User: The target is a BON domain-containing protein from Burkholderiaceae, possibly a single domain of it, and the binder is an antibody Fv.

Target: MAFKAFADDASILNIHGDAFTVTNDPERVVLSGTLEVTRDQAGLAAALALQQAVASIVDALQHDPALPEHVPEAPPAPTGKIKNPFAG

Starting design: VH: EVQLVESGGGLVQPGGSLRLSCAASGFTISRYIMHWVRQAPGKGLEWVASIRAYYGYISYADSVKGRFTISADTSKNTAYLQMNSLRAEDTAVYYCARDGSYSEYPNPLARFAMAYWGQGTLVTVSS VL: DIQMTQSPSSLSASVGDRVTITCRASQSIIGFLAWYQQKPGKAPKLLIYSASYLHSGVPSRFSGSRSGTDFTLTISSLQPEDFATYYCQQSYSRPLTFGQGTKVEIK

In silico complex, binder last:
Amino acid sequence: MAFKAFADDASILNIHGDAFTVTNDPERVVLSGTLEVTRDQAGLAAALALQQAVASIVDALQHDPALPEHVPEAPPAPTGKIKNPFAG
Amino acid sequence: EVQLVESGGGLVQPGGSLRLSCAASGFTISRYIMHWVRQAPGKGLEWVASIRAYYGYISYADSVKGRFTISADTSKNTAYLQMNSLRAEDTAVYYCARDGSYSEYPNPLARFAMAYWGQGTLVTVSS
Amino acid sequence: DIQMTQSPSSLSASVGDRVTITCRASQSIIGFLAWYQQKPGKAPKLLIYSASYLHSGVPSRFSGSRSGTDFTLTISSLQPEDFATYYCQQSYSRPLTFGQGTKVEIK
Repeated sequence: MAFKAFADDASILNIHGDAFTVTNDPERVVLSGTLEVTRDQAGLAAALALQQAVASIVDALQHDPALPEHVPEAPPAPTGKIKNPFAG
Repeated sequence: EVQLVESGGGLVQPGGSLRLSCAASGFTISRYIMHWVRQAPGKGLEWVASIRAYYGYISYADSVKGRFTISADTSKNTAYLQMNSLRAEDTAVYYCARDGSYSEYPNPLARFAMAYWGQGTLVTVSS
Repeated sequence: DIQMTQSPSSLSASVGDRVTITCRASQSIIGFLAWYQQKPGKAPKLLIYSASYLHSGVPSRFSGSRSGTDFTLTISSLQPEDFATYYCQQSYSRPLTFGQGTKVEIK
């Protein structure tokens, strides 16, 4: 079951349980946590899982002929009130 | 300011239909995840359906699958919930809500949290 | 489906008290948990996202924490305006699911 970067908004890849996660979204992939790669068989398995995830990300970005400079939406986060910059 | 206004609730017989509307202002709904969440009188919250219109991502709770249809009209900045084959257990206040996962407080674990809610519209299904 | 078990179902406390509400997930949800406050006749309001992050405009007396699949909402010094029902919600996977709620009464 290969992770396919940017192909859905539901996939979560866990490496070493929930110590390191890769969360999918069609606009962003988030890699979060701490991954210890020990010099043993378990570390090799973790490194290979990370390699496959990163390769999927790179492949998707490299083969996107319409890759934009910026994701279309990044609204501000004001204290006390939430203001959507796309109002109107 | 972000606002969500539900409408279309009312009294309906079992087996009947209603269409709820969620008019959004202060943002453009197309790339956000819009949710419908319901609350039966005196009960807790139950997720019903979600749509991310730009990508065509739609999902339903099992309790409504095949009976309810979520949709959006991005030109009217409005999400809809078409409710068919209504049952007594569908009686609830229906809220629409908007996801804030990457738009207000960027955080890797913020997805599917519901940052904005409308005030709700009551649906009563009784014989 | 991921079940969220919330406790207690209700509590009474005095202004100034420290209040703790817990929520347990039936499986790992990592830190994908939100807390909501709902006052009678009103829509829910997001307090905490990602287990421990305060939503904008939420008073600093509210905090969230995680230990494995156990999550805690804490109100460090209860105020009269904190009378409400509180819900946790897992934001890990669909179907999105809520705890049953905790009613906080101020005496």

How does this design sit?

Advisor: All structures and binding effects here are computed predictions, not experimental findings. Numbering is sequential along each chain.

Arginines meet the target's acidic loops: heavy Arg31 pairs with Glu27, heavy Arg52 with Asp25, light Arg66 with Asp18 and light Arg94 with Asp9. Heavy Tyr55 and Tyr57 flank target Pro26. Heavy CDR3 reaches across loops and strands, while light Ile30, Phe32 and Tyr92 cover the strand surface around target Ile12, Thr21 and Thr23. Each candidate is compared with the template, the best design so far.

User: How would binding shift with heavy p.Thr28Phe + heavy p.Arg52Lys?

Advisor: It would likely weaken sharply, and no reliable pose emerges. Heavy Thr28 has no steady contact, whereas heavy Arg52, in CDR2, forms a salt bridge with target Asp25. Lysine keeps the charge but lacks arginine's broad hydrogen-bonding head. That may matter, though either edit could be responsible.

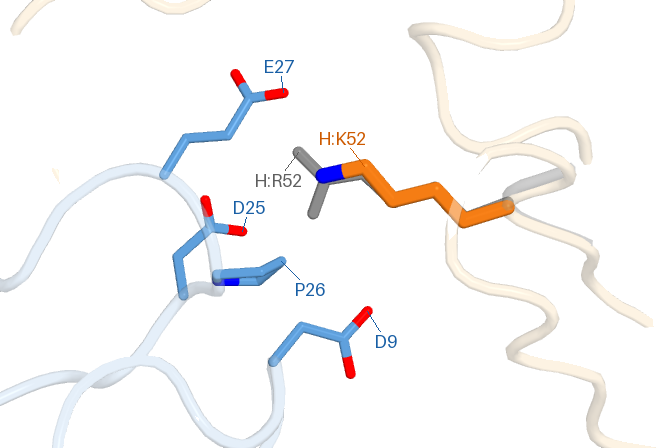
Heavy p.Arg52Lys overlaid on the template pose near target Asp25, with the old side chain gray, the new orange and target residues blue. These views use one predicted model apiece and draw its polar contacts as dashes; the text follows the consensus of the predictions, so the two can differ.

User: Does heavy p.Tyr32Val + heavy p.Ser103Arg undermine what the template does well?

Advisor: No, it is predicted to keep pace. Heavy position 32 gives up a faint touch on target Pro75. Heavy Arg103 trades serine's Pro75 contact for Val71, Ala74 and a hydrogen bond to the Pro72 backbone. Other CDR3 contacts come and go, with no net benefit.

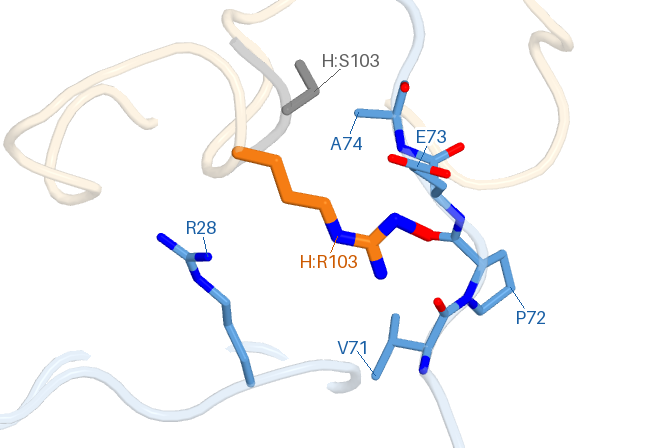
Heavy p.Ser103Arg beside target Val71, Pro72 and Ala74, with the template overlaid on the new pose.

User: Does heavy p.Phe27Tyr + heavy p.Tyr102Gln improve binding?

Advisor: No, the prediction is roughly neutral. Heavy position 27 stays off the target, and heavy Gln102 rests against target Arg28 as tyrosine does. That contact apparently needs no aromatic ring.

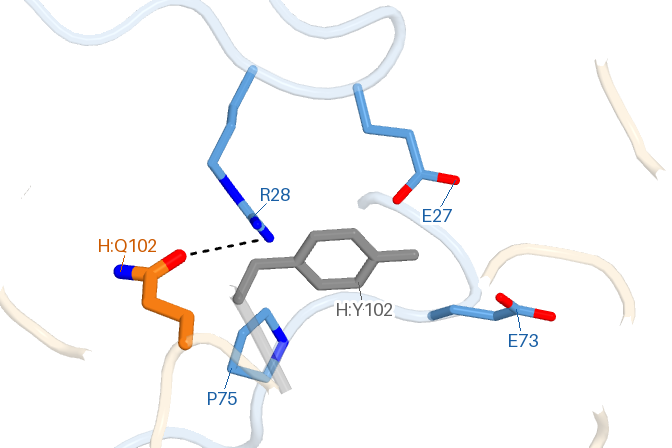
Heavy p.Tyr102Gln near target Glu27 and Arg28.

User: What would heavy p.Tyr32Val + heavy p.Arg52Lys do to binding?

Advisor: It would probably weaken greatly, leaving no dependable pose. Heavy Tyr32 only grazes target Pro75, and valine there is tolerated in an earlier pairing. Suspicion therefore falls on heavy Lys52: positive charge alone may not reproduce arginine's bridge to target Asp25.

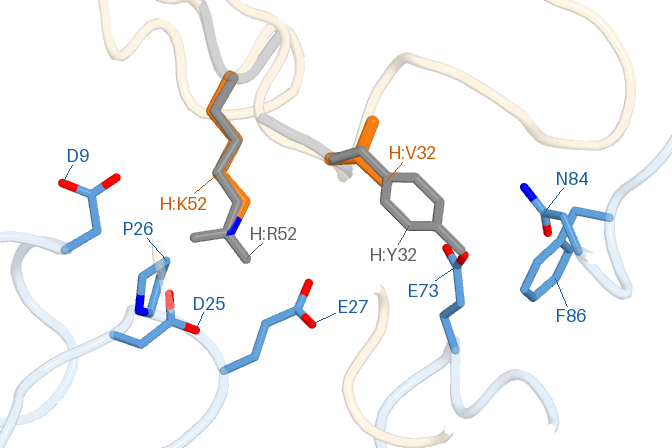
Heavy p.Tyr32Val + heavy p.Arg52Lys overlaid on the template pose, with target Asp9, Asp25 and Glu73.

User: Does heavy p.Tyr102Phe undercut the template?

Advisor: No, predicted binding holds level. Without the hydroxyl, the ring still lies against target Arg28 and also reaches Val30. The hydroxyl seems dispensable, and the extra nonpolar contact brings no clear gain.

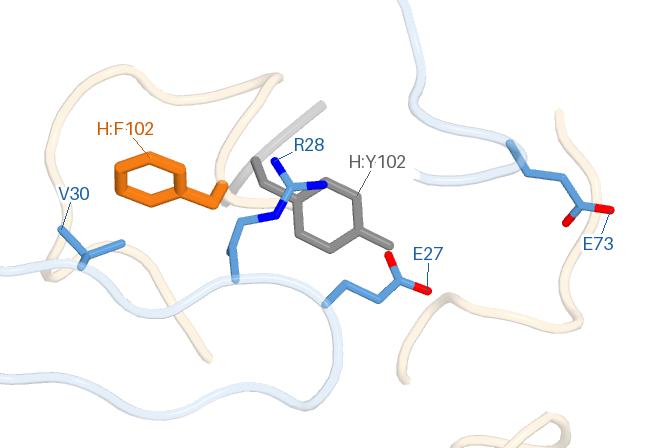
Heavy p.Tyr102Phe beside target Arg28 and Val30.

User: Does heavy p.Tyr105Arg help binding?

Advisor: No, it is expected to be about neutral. The pose shifts, but neither side chain at this CDR3 position makes steady contact, so the added charge has no lasting partner on the target.

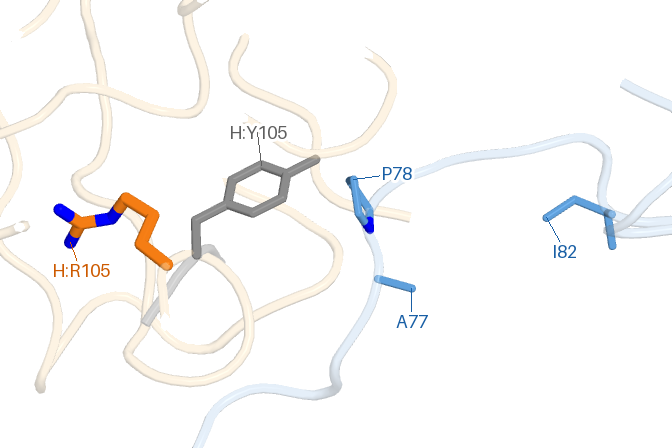
Heavy p.Tyr105Arg near target Ala77, Pro78 and Ile82.

User: How would binding respond to heavy p.Phe27Trp + heavy p.Tyr105Trp?

Advisor: It would probably not shift. Neither position engages the target before or after, so the larger rings appear to add bulk without adding interface.

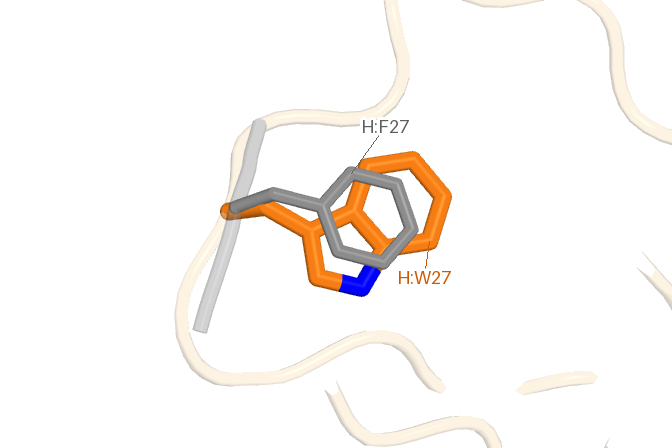
Heavy p.Phe27Trp, with the template overlaid on the new pose and no target residue close enough to draw.

User: Does heavy p.Tyr32Phe + heavy p.Tyr102Phe compromise the template?

Advisor: No, it keeps up in the predictions. Heavy position 32 loses its glancing contact with target Pro75, while heavy Phe102 stays on Arg28 in a shifted pose. Neither hydroxyl looks important.

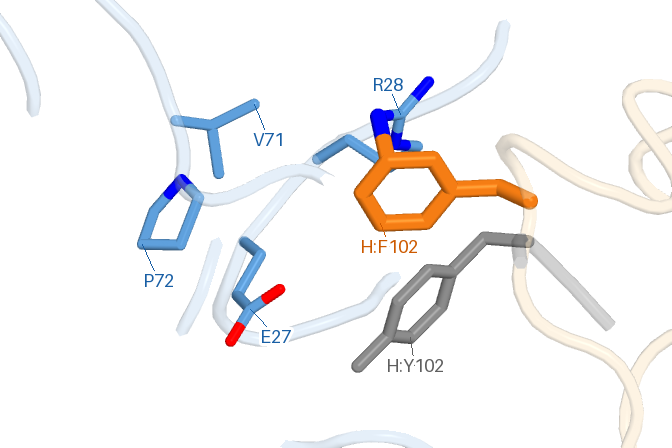
Heavy p.Tyr102Phe near target Arg28, with the template overlaid on the new pose.

User: Does heavy p.Tyr57Gln + light p.Ile30Leu improve binding?

Advisor: No, it makes predicted binding worse. Heavy Tyr57 lies against target Asp8, Asp9 and Pro26, which glutamine only brushes. Light Leu30 keeps target Asp18 but exchanges Thr21 for Asn14, and heavy Pro108 leaves target Ser32. Losing the broad ring is a plausible cause, though the edits are not separated.

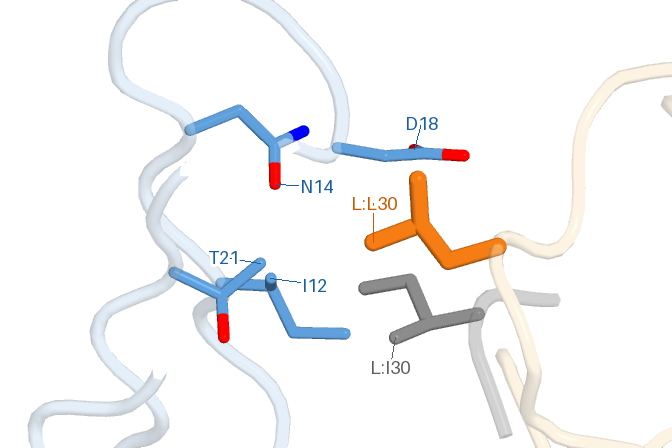
Light p.Ile30Leu among target Asn14, Asp18 and Thr21.

User: Where would heavy p.Arg98Asn + light p.Phe32Gln take binding?

Advisor: It would likely weaken. Light Phe32 covers target Ile12 and Thr23, but glutamine scarcely reaches Ile12. Light Ile30 picks up Ile12, while heavy Tyr102 and Pro108 lose target Arg28 and Ser32 respectively. A polar amide probably covers this patch poorly. Heavy position 98 has no steady contact either way, yet could matter by supporting CDR3.

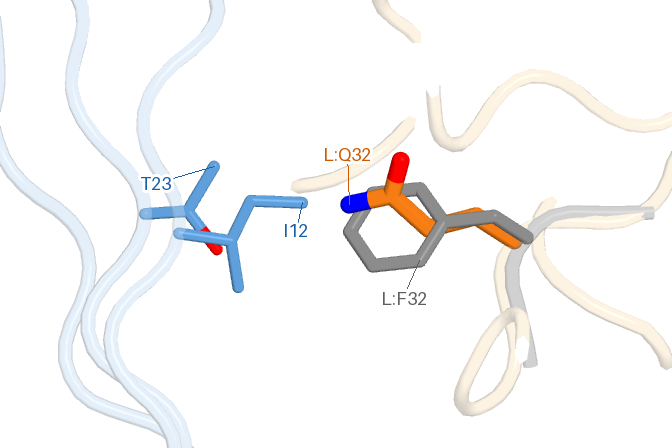
Light p.Phe32Gln beside target Ile12 and Thr23.

User: Does heavy p.Tyr32Gly + heavy p.Arg52Leu undermine the template?

Advisor: Yes, severely, according to the predictions, which find no convincing pose. Leucine cannot replace heavy Arg52's salt bridge with target Asp25. Glycine removes only a marginal contact with target Pro75, although it might also loosen heavy CDR1.

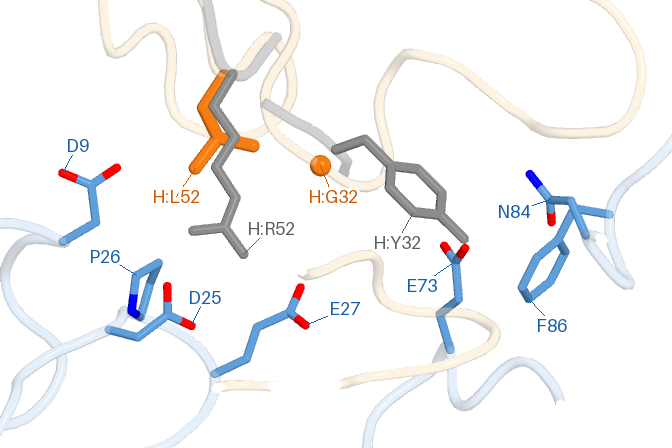
Heavy p.Tyr32Gly + heavy p.Arg52Leu overlaid on the template pose, with target Asp25, Pro26 and Glu73.

User: Is binding improved by heavy p.Arg52Gln + heavy p.Ser103Ala?

Advisor: No, it is predicted to be far worse, without a trustworthy pose. Glutamine can hydrogen-bond but offers target Asp25 no countercharge. Heavy Ser103 contacts target Pro75, a contact an earlier candidate gives up harmlessly, so heavy position 52 is the likelier cause.

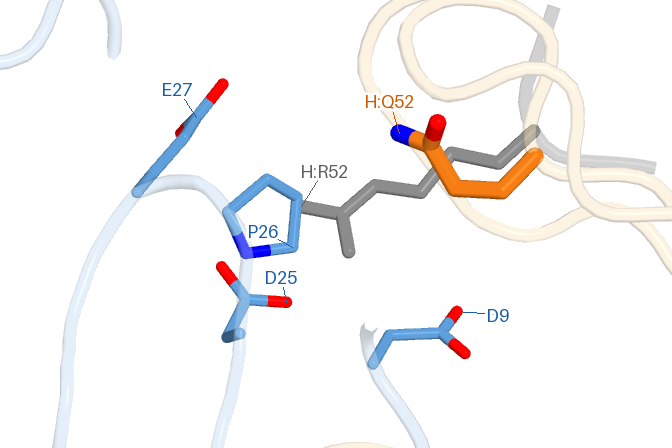
Heavy p.Arg52Gln overlaid on the template pose near target Asp9 and Asp25.

User: How would binding shift with light p.Ile30Asn + light p.Gly31Arg?

Advisor: It would probably strengthen, and this candidate becomes the template. In CDR1, light Ile30 rests on target Asp18 and Thr21; asparagine keeps Asp18 and hydrogen-bonds to Asn14. Light Arg31 bonds to target Ser32, where glycine has no steady contact.

As the pose moves, light Tyr92 also bonds to target Asn14 and heavy Arg111 to the Asn24 backbone, while heavy Pro108 leaves Ser32. Polar partners seem to suit this polar surface, but neither edit alone can claim the gain.

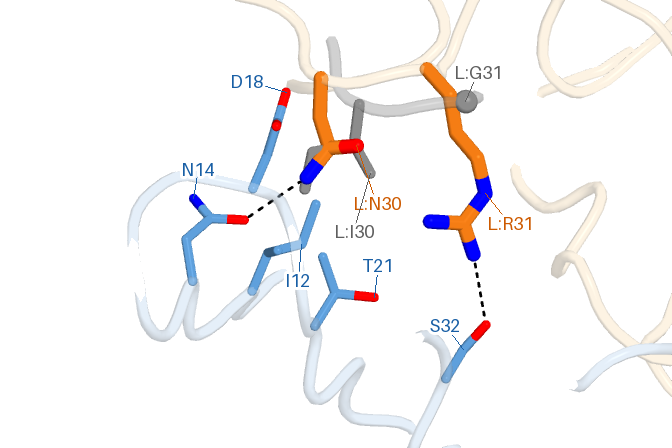
Light p.Ile30Asn + light p.Gly31Arg with target Asn14, Asp18 and Ser32.

User: Does light p.Tyr92Arg undermine what this template does well?

Advisor: Yes, it is predicted to. In CDR3, light Tyr92 both covers target Ile12 and hydrogen-bonds to Asn14. Arginine keeps only the Ile12 contact, the pose shifts, and light Asn30 loses Asn14 too. Tyrosine's rigid ring and hydroxyl may hold that network together.

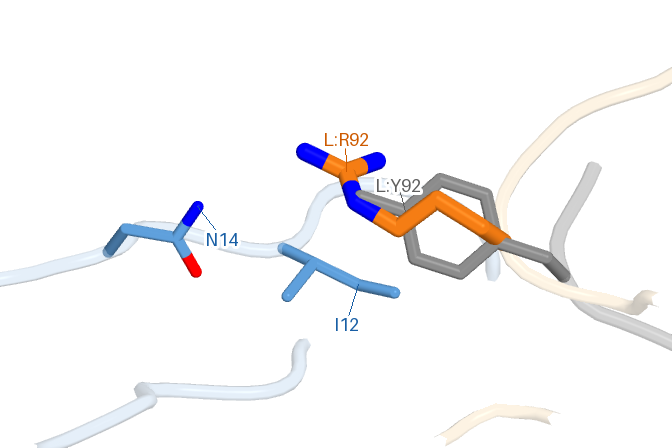
Light p.Tyr92Arg beside target Ile12 and Asn14.

User: Does heavy p.Phe112Trp + light p.Arg31Asn improve binding?

Advisor: No, it comes out roughly neutral in the predictions. Heavy Phe112 now only skims target Asp9, and tryptophan settles against Ala10 in a shifted pose. Light position 31 loses its bond to target Ser32, and heavy Arg111 its bond to the Asn24 backbone. Either those bonds matter little or the tryptophan compensates.

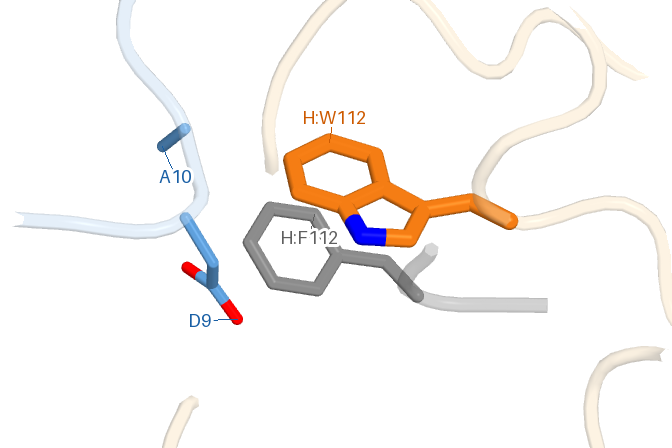
Heavy p.Phe112Trp near target Asp9 and Ala10.

User: How would binding change with heavy p.Arg52Met + heavy p.Tyr102Arg?

Advisor: It would likely fall steeply, with no credible pose. In this template, heavy Arg52 bridges target Asp9 and Asp25 and leans on Pro26. Methionine offers length without charge. Heavy Arg102 might also repel target Arg28, where tyrosine sits, so the blame cannot be divided.

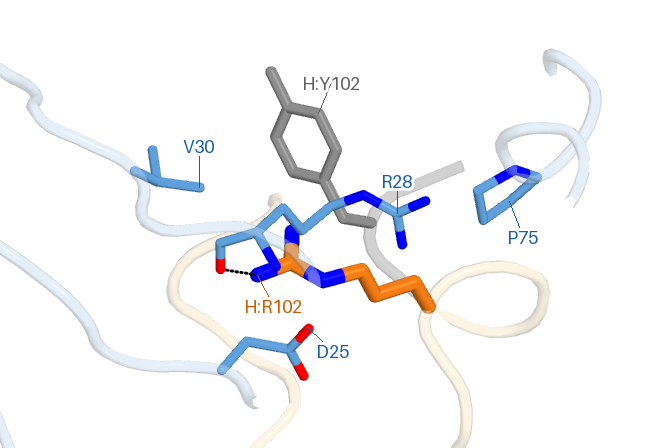
Heavy p.Tyr102Arg near target Asp25, Arg28 and Val30.

User: Does heavy p.Asn107Tyr undermine the template?

Advisor: No, it is predicted to build on it, and the edit is carried forward. Neither residue touches the target steadily, so direct contact does not explain the gain. Elsewhere, heavy Leu109 gains target Thr21, heavy Phe112 firms up on Asp9 and light Asn30 bonds to Thr21, although heavy Arg111 releases the Asn24 backbone. Tyrosine may help seat CDR3.

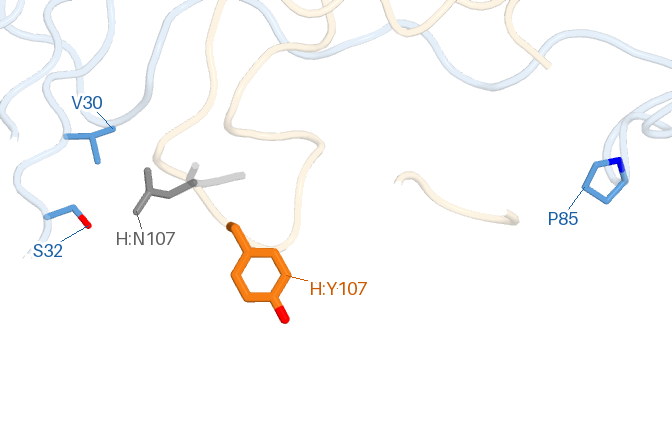
Heavy p.Asn107Tyr near target Val30, Ser32 and Pro85.

User: Does light p.Asn30Gly + light p.Arg94His improve binding?

Advisor: No, predicted binding is much worse, and no reliable pose remains. Glycine removes the side chain that bonds to target Asn14 and Thr21 and touches Asp18. Histidine, shorter and mostly uncharged, is a poor substitute for light Arg94's salt bridge with target Asp9. Either loss, or both, could be responsible.

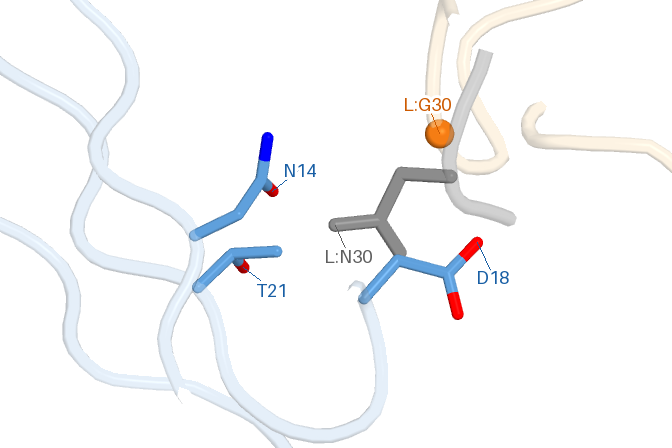
Light p.Asn30Gly near target Asn14, Asp18 and Thr21.

User: Which design comes out best overall?

Advisor: The one carrying light p.Ile30Asn + light p.Gly31Arg + heavy p.Asn107Tyr. Its predicted binding is far better than the starting design's, with moderate confidence in the interface.

Final design: VH: EVQLVESGGGLVQPGGSLRLSCAASGFTISRYIMHWVRQAPGKGLEWVASIRAYYGYISYADSVKGRFTISADTSKNTAYLQMNSLRAEDTAVYYCARDGSYSEYPYPLARFAMAYWGQGTLVTVSS VL: DIQMTQSPSSLSASVGDRVTITCRASQSINRFLAWYQQKPGKAPKLLIYSASYLHSGVPSRFSGSRSGTDFTLTISSLQPEDFATYYCQQSYSRPLTFGQGTKVEIK

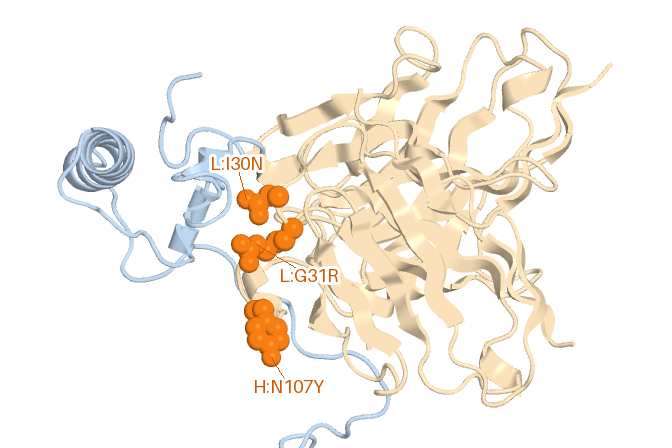
The final complex, with the target pale blue, the binder pale orange and side chains that differ from the start as orange spheres.

User: What does this target want from a binder?

Advisor: The predictions favor arginines facing its acidic loops, especially heavy Arg52 at target Asp9 and Asp25. Every candidate replacing it fares far worse, even with lysine, though each carries another edit. Light Arg94 also pairs with target Asp9. Heavy Arg31 and light Arg66 bridge target Glu27 and Asp18, but are never varied.

They also favor aromatic cover: heavy Tyr57 over target Asp8, Asp9 and Pro26, and light Phe32 and Tyr92 over Ile12. Target Asn14 and Thr21 appear to suit hydrogen-bonding partners, with light Asn30 reaching both and light Tyr92 sharing Asn14. Light Arg31, which ends up bonded to the target Asp18 backbone, looks more replaceable. Heavy Tyr107 seems to help indirectly, with heavy Leu109 lying across target Thr21, Thr23 and Ser32.

The predictions argue against replacing heavy Arg52 or light Tyr92, trading heavy Tyr57 or light Phe32 for glutamine, and giving up light Asn30 and Arg94 together. Bulk or charge at heavy positions 27 and 105, which make no steady contact, offers no expected gain.